A binder at this site must cover nonpolar side chains while accommodating the charged and polar groups scattered among them. The target, an acylphosphatase from Methanosarcinales, presents this mixture on helices and neighbouring strands, and a 63-residue minibinder meets it with two helices.

Target sequence: MQKLRFTIKGSKVHDAGYRVLLVNKALSLGVNNFNTFNTYINSTQAVIAIIEAGDEVIEEFKNFVLTFTPKEAIVEDISFEGYKSTVPPIERVMQAFQMEQWGKGIPILLRMLEGQDKMLEKQDSLIKVTEKGFADMKTGFREVKEEIHLVRDDFREMFMHEVSELRGEIAEIKATLSRMQEAE

Starting binder: LEEYIRILEDEIAEAQSVLDLAERLYKKNRGTPNAGILFDAIITLKSILAYFESAKSSFEALQ

The predicted pose of the binder on its target:
């Protein structure tokens, strides 16, 4: 088992589909411990990827990173170094991607459902022969909205659980740094 | 929902404070045996901040 950190720098590496490309490749290789995130290095956009896997998988992932770039990315440098810290489960970054998708999509869906509620209220006054049809449609929209809220509530609990674990990781780093500072 | 956002703001501030310390120690300890440990701590803290910022943005969008 080997740990590697990839640093992908360029004028356009954020919002170009890089993190999704890398997670999908890691999943296809059966990688269980992987993370990727956006950052800046000396004011340059960077994508970091951290992988733990067997030697053959690491070489295949390395070849993939060096060979394939998202169509919209402008990559200026790709480097890799050994990594010594814990590589988190790939589920953490998958949950973060799911949260990003819901943060974009759920507000749009809720606004559409609210607009449908207004439209149905106006149409009730105008269409009596289809009253049952409108009532059924209004019930269906309410049920979809409720399901969306349940998904949102599930994500909140999952993320707050991860926050608790990450708080512990921060505390351990802080303790390590404090010991180094005192030893000086 | 707003209470979760406030919790994340507190965590972001703490993580940023620890990152600032790690970066200062890294600059002082360049070329020493501790430099690698400090750099890895910086990377870990940056990944945690990215997670917290993403979660906060998602919760703000869900309000």
């Amino acid at each position: 088992m080997q740990k590697l950190r990839f640093t992908i720098k360029g004028s356009k590496v954020h919002d170009a589909g890089y993190r999704v490309l890398l997670v999908n490749k890691a999943l296809s290789l059966g990688v269980n411990n992987f993370n990727t995130f956006n950052t800046y290095i000396n004011s340059t956009q960077a994508v970091i990827a951290i992988i733990e896997a067997g030697d053959e998988v690491i070489e295949e992932f390395k070849n993939f990173v060096l060979t394939f770039t998202p169509k919209e990315a402008i990559v200026e440098d790709i480097s890799f170094e050994g990594y010594k810290s814990t590589v988190p489960p790939i589920e953490r970054v998958m949950q973060a991607f799911q949260m990003e998708q819901w943060g974009k999509g759920i507000p749009i869906l809720l606004r559409m459902l609210e607009g449908q509620d207004k439209m149905l209220e106006k149409q009730d006054s105008l269409i009596k022969v289809t009253e049952k049809g409108f009532a059924d449609m209004k019930t269906g929209f309410r049920e979809v909205k409720e399901e969306i809220h349940l998904v949102r509530d599930d994500f909140r609990e999952m993320f707050m659980h991860e926050v608790s674990e990450l708080r512990g990781e921060i505390a351990e780093i802080k303790a390590t740094l404090s010991r180094m500072q005192e030893a000086e | 929902l707003e209470e979760y956002i406030r919790i994340l703001e507190d965590e972001i501030a703490e993580a940023q404070s620890v990152l600032d310390l790690a970066e200062r120690l890294y600059k002082k300890n360049r070329g020493t045996p501790n430099a690698g440990i400090l750099f890895d701590a910086i990377i870990t803290l940056k990944s945690i901040l990215a997670y917290f910022e993403s979660a906060k943005s998602s919760f703000e969008a869900l309000q």

All structures and effects on binding described here are computed, not measured. Each candidate is one mutation of the running best, which is initially the starting binder.

## Candidate 1: S57F

Binder S57, late in helix 2, has no steady contact with the target. Compared with the running best, the S57F variant is predicted to bind better, and it is carried forward. The new ring lies against target G103 and K104. Glycine leaves the helix backbone exposed, which probably offers a flat surface for the ring to cover.

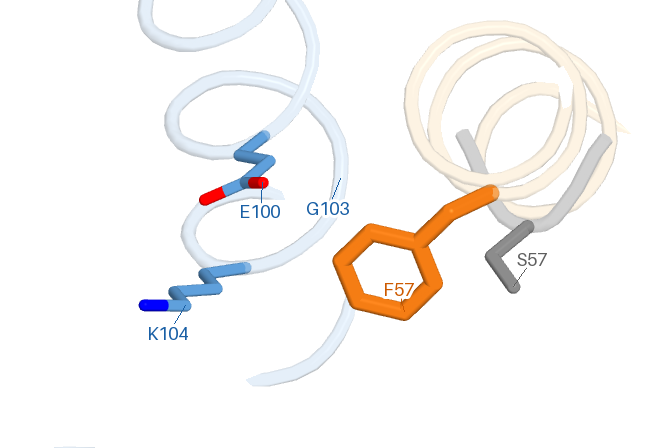
S57F with target E100, G103 and K104, showing the old side chain in gray, the new in orange and target residues in blue. These views use one predicted model apiece and draw its polar contacts as dashes; some don't hold up in repeat predictions, and the text doesn't count them.

## Candidate 2: S54W

In helix 2, binder S54 touches target A96 and hydrogen bonds to E100. In the prediction, S54W seems to hurt binding severely. The binder can no longer be placed reliably, so its contacts are unknown. An indole may simply be too large for the space that serine occupies.

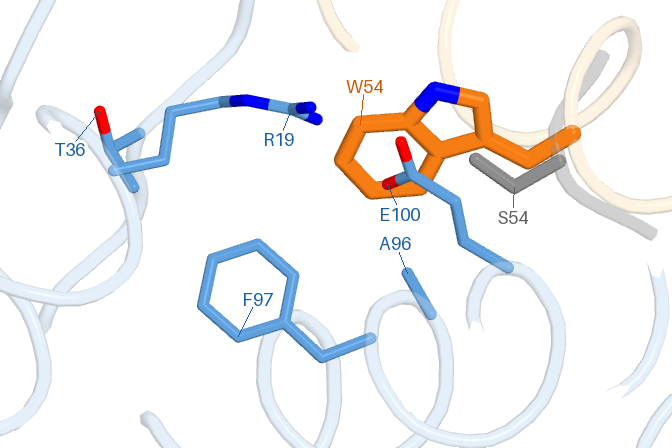
S54W with target residues including A96, F97 and E100.

## Candidate 3: A55L

The next binder residue, A55, rests against target M99 and F159. With A55L, the binder is expected to bind less avidly than the running best. Leucine keeps both partners and reaches target E100, but binder D40, T44 and K46 lose hydrogen bonds. The extra bulk may disturb the seating of helix 2.

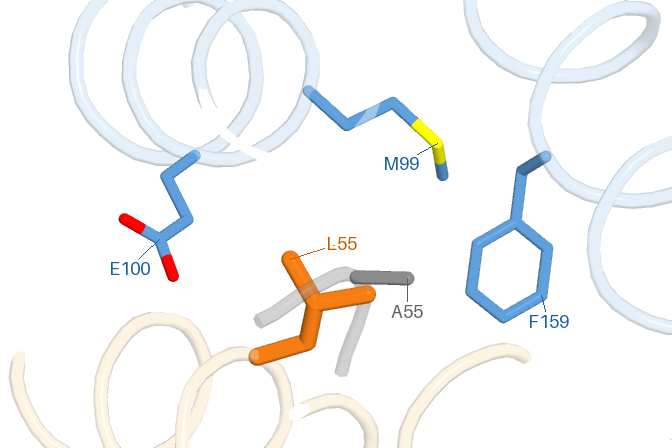
A55L with target M99, E100 and F159.

## Candidate 4: Y51F

Midway along helix 2, binder Y51 sits among target R92, Q95, M99, E162 and L166, hydrogen bonding to Q95. Predicted binding after Y51F is much weaker, and no reliable arrangement of the complex emerges. Only a hydroxyl has been removed, which suggests that this partly polar pocket favors a ring able to hydrogen bond.

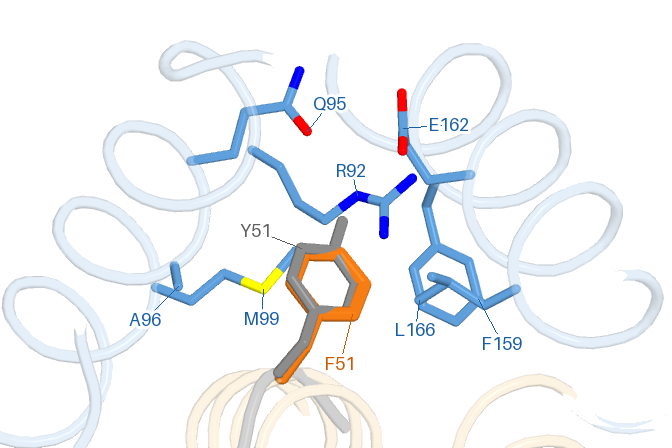
Y51F with target residues including R92, Q95, M99 and E162.

## Candidate 5: F39A

Binder F39, early in helix 2, leans on R5 in a target strand. The F39A variant is predicted to bind about as well as the running best and is not kept. Alanine only grazes R5, so the ring's contact apparently contributes little.

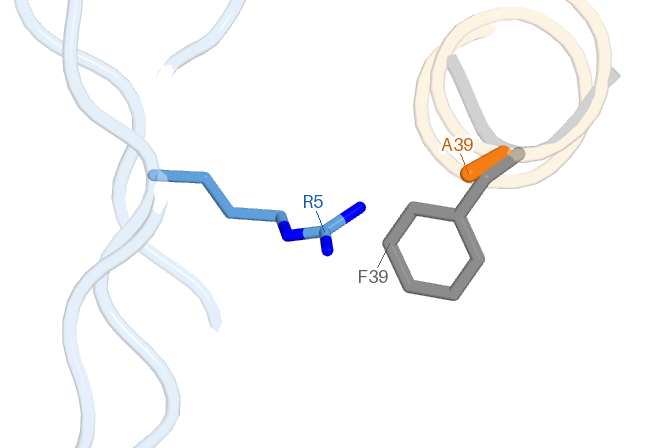
F39A beside target R5.

## Candidate 6: K46D

From helix 2, binder K46 lies against target F37 and hydrogen bonds to T39. As modelled, K46D seems to hurt binding badly. Aspartate finds no steady partner, the binder shifts, and its D40 loses contact with target Y83 and K84. The short carboxylate probably cannot replace lysine's hydrocarbon stem against the aromatic ring.

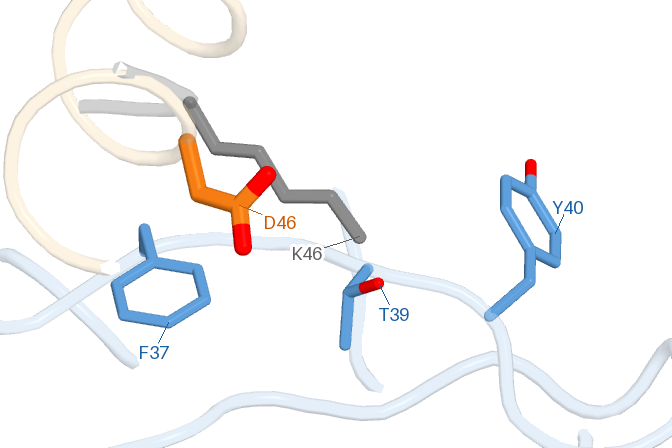
K46D with target F37, T39 and Y40.

## Candidate 7: F52G

Binder F52, in helix 2, covers target L166 and I170. The binder with F52G is expected to bind less avidly than the running best. Glycine holds neither contact. Lost nonpolar burial is the likely cost, perhaps compounded by glycine's tendency to loosen a helix.

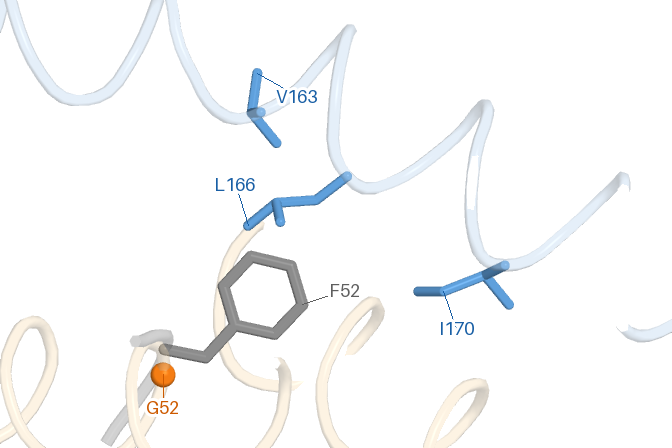
F52G with target V163, L166 and I170.

## Candidate 8: E11R

In helix 1, binder E11 touches target V163 and forms a salt bridge with R167. Computed binding after E11R is weaker. Arginine reaches both residues but brings a positive charge close to R167, while binder E14 switches its salt bridge from target K174 to R167. Exchanging attraction for repulsion probably explains the loss.

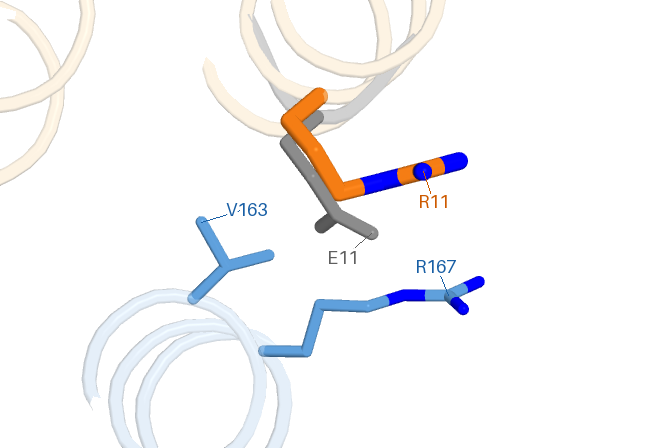
E11R with target V163 and R167.

## Candidate 9: I43Q

Binder I43, in helix 2, fits against target R5, F37 and Y83. Set against the running best, the I43Q variant is predicted to bind far worse. The binder shifts, and glutamine meets target T86 instead. A polar amide seems a poor substitute for branched hydrocarbon on this largely aromatic patch.

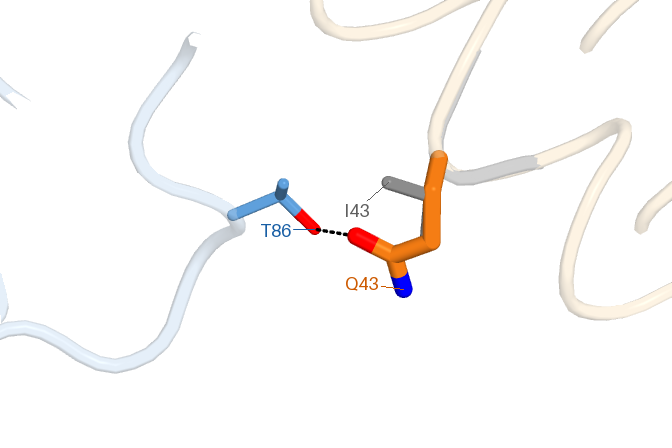
I43Q with target T86, the old binder overlaid on the new pose.

## Candidate 10: A61W

Near the end of helix 2, binder A61 touches target G103 and P107. The prediction for A61W is that it greatly harms binding. Tryptophan retains the same partners and adds none, while binder Y51 loses its hydrogen bond to target Q95. Crowding where the helices approach closely is plausible, although the contacts alone do not explain so large a loss.

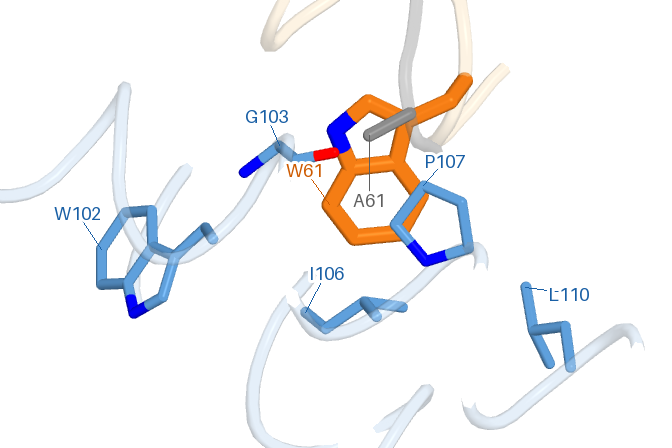
A61W with target W102, G103, I106, P107 and L110.

## Candidate 11: I43W

Binder I43 still adjoins target R5, F37 and Y83 in the running best. With I43W, the binder is expected to bind far less avidly. It shifts, tryptophan makes no lasting contact, and binder D40 and T44 lose their hydrogen bonds to the target loop. Taken with I43Q, this suggests a need for a side chain both nonpolar and compact.

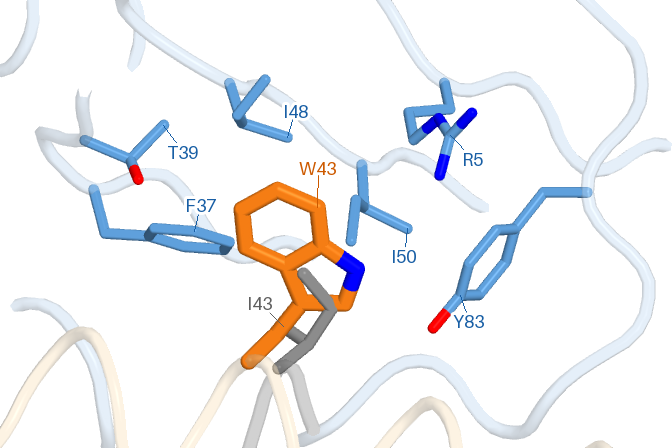
I43W with target residues including R5, F37 and Y83.

## Candidate 12: Y4R

Early in helix 1, binder Y4 touches target R156 and M160 and hydrogen bonds to R156. Predicted binding after Y4R is weaker. Arginine contacts target R156 and F159, but the hydrogen bond is gone. As with E11R, placing like charges together probably carries a penalty.

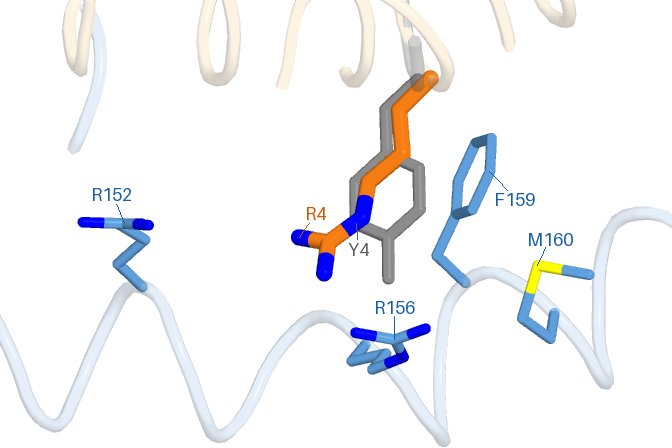
Y4R with target R152, R156, F159 and M160.

## Candidate 13: F39L

This mutation replaces binder F39, which rests on target R5, with leucine. The computed binding of the F39L variant is about equivalent to that of the running best, so phenylalanine stays. Leucine maintains the contact with R5. Since alanine serves about equally well, side-chain size appears to matter little here.

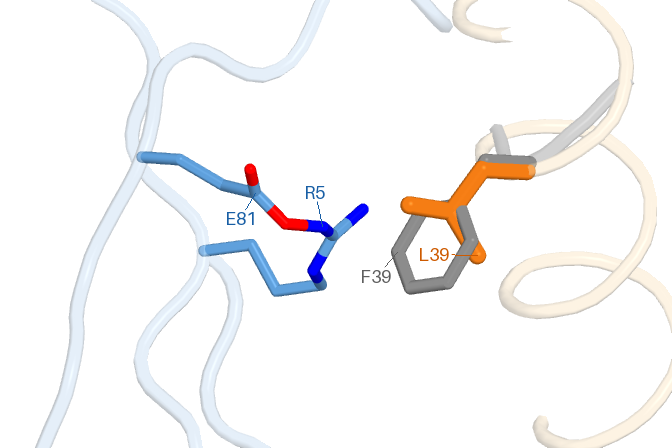
F39L with target R5 and E81.

## Candidate 14: Y51W

Binder Y51 hydrogen bonds to target Q95 in the pocket lined by R92, M99, E162 and L166. As modelled, Y51W seems to help binding, and it joins S57F in the running best. Tryptophan gives up Q95, hydrogen bonds to the backbone of target R92 and adds contact with F159. Its indole probably succeeds by combining a broader surface with a hydrogen bond donor, which tyrosine has and phenylalanine lacks.

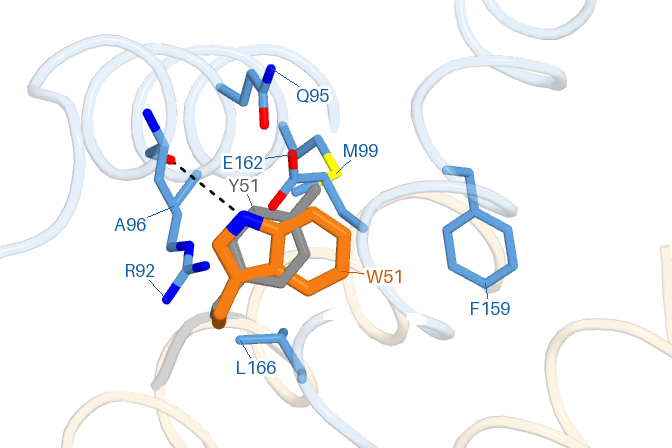
Y51W with target residues including R92, Q95, M99 and F159.

## Candidate 15: S58M

Late in helix 2, binder S58 touches only target M99. The binder with S58M is expected to bind more avidly than the running best, and the mutation is kept. Methionine retains M99 and extends to target W102 and F155. Its flexible thioether chain likely fills nonpolar space that serine cannot reach.

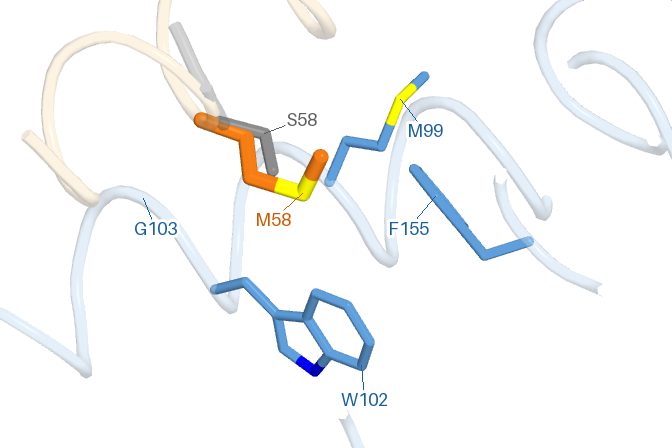
S58M with target M99, W102, G103 and F155.

## What the site favors

The best design overall is S57F/Y51W/S58M. It has a confidently modelled interface and is predicted to bind far better than the starting binder.

Final binder: LEEYIRILEDEIAEAQSVLDLAERLYKKNRGTPNAGILFDAIITLKSILAWFESAKFMFEALQ

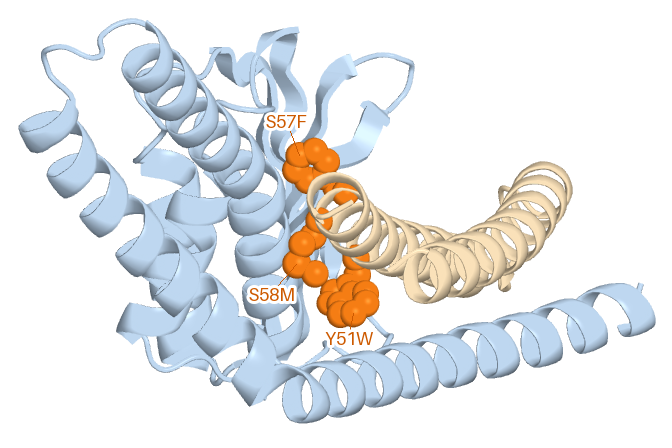
The final complex, with the target pale blue, the binder pale orange and the side chains changed by S57F/Y51W/S58M as orange spheres.

The predictions favor a binder whose helix 2 matches side-chain size to the available space. Position 51 prefers a large aromatic ring that can donate a hydrogen bond. Binder F52 suits target L166 and I170, binder F57 suits target G103 and K104, and binder M58 suits target M99, W102 and F155. Facing target F37, the binder does best with compact, nonpolar I43 and long-chained K46, whereas its position 39 tolerates smaller nonpolar residues. In helix 1, the favored residues complement the target's arginines: binder Y4 hydrogen bonds to R156, and binder E11 pairs with R167.

The same predictions argue against arginine at binder positions 4 and 11, aspartate at 46, a polar or oversized residue at 43, and removal of the donor at 51 or the ring at 52. They also favor keeping 54, 55 and 61 small, even though neighbouring positions 57 and 58 benefit from larger side chains.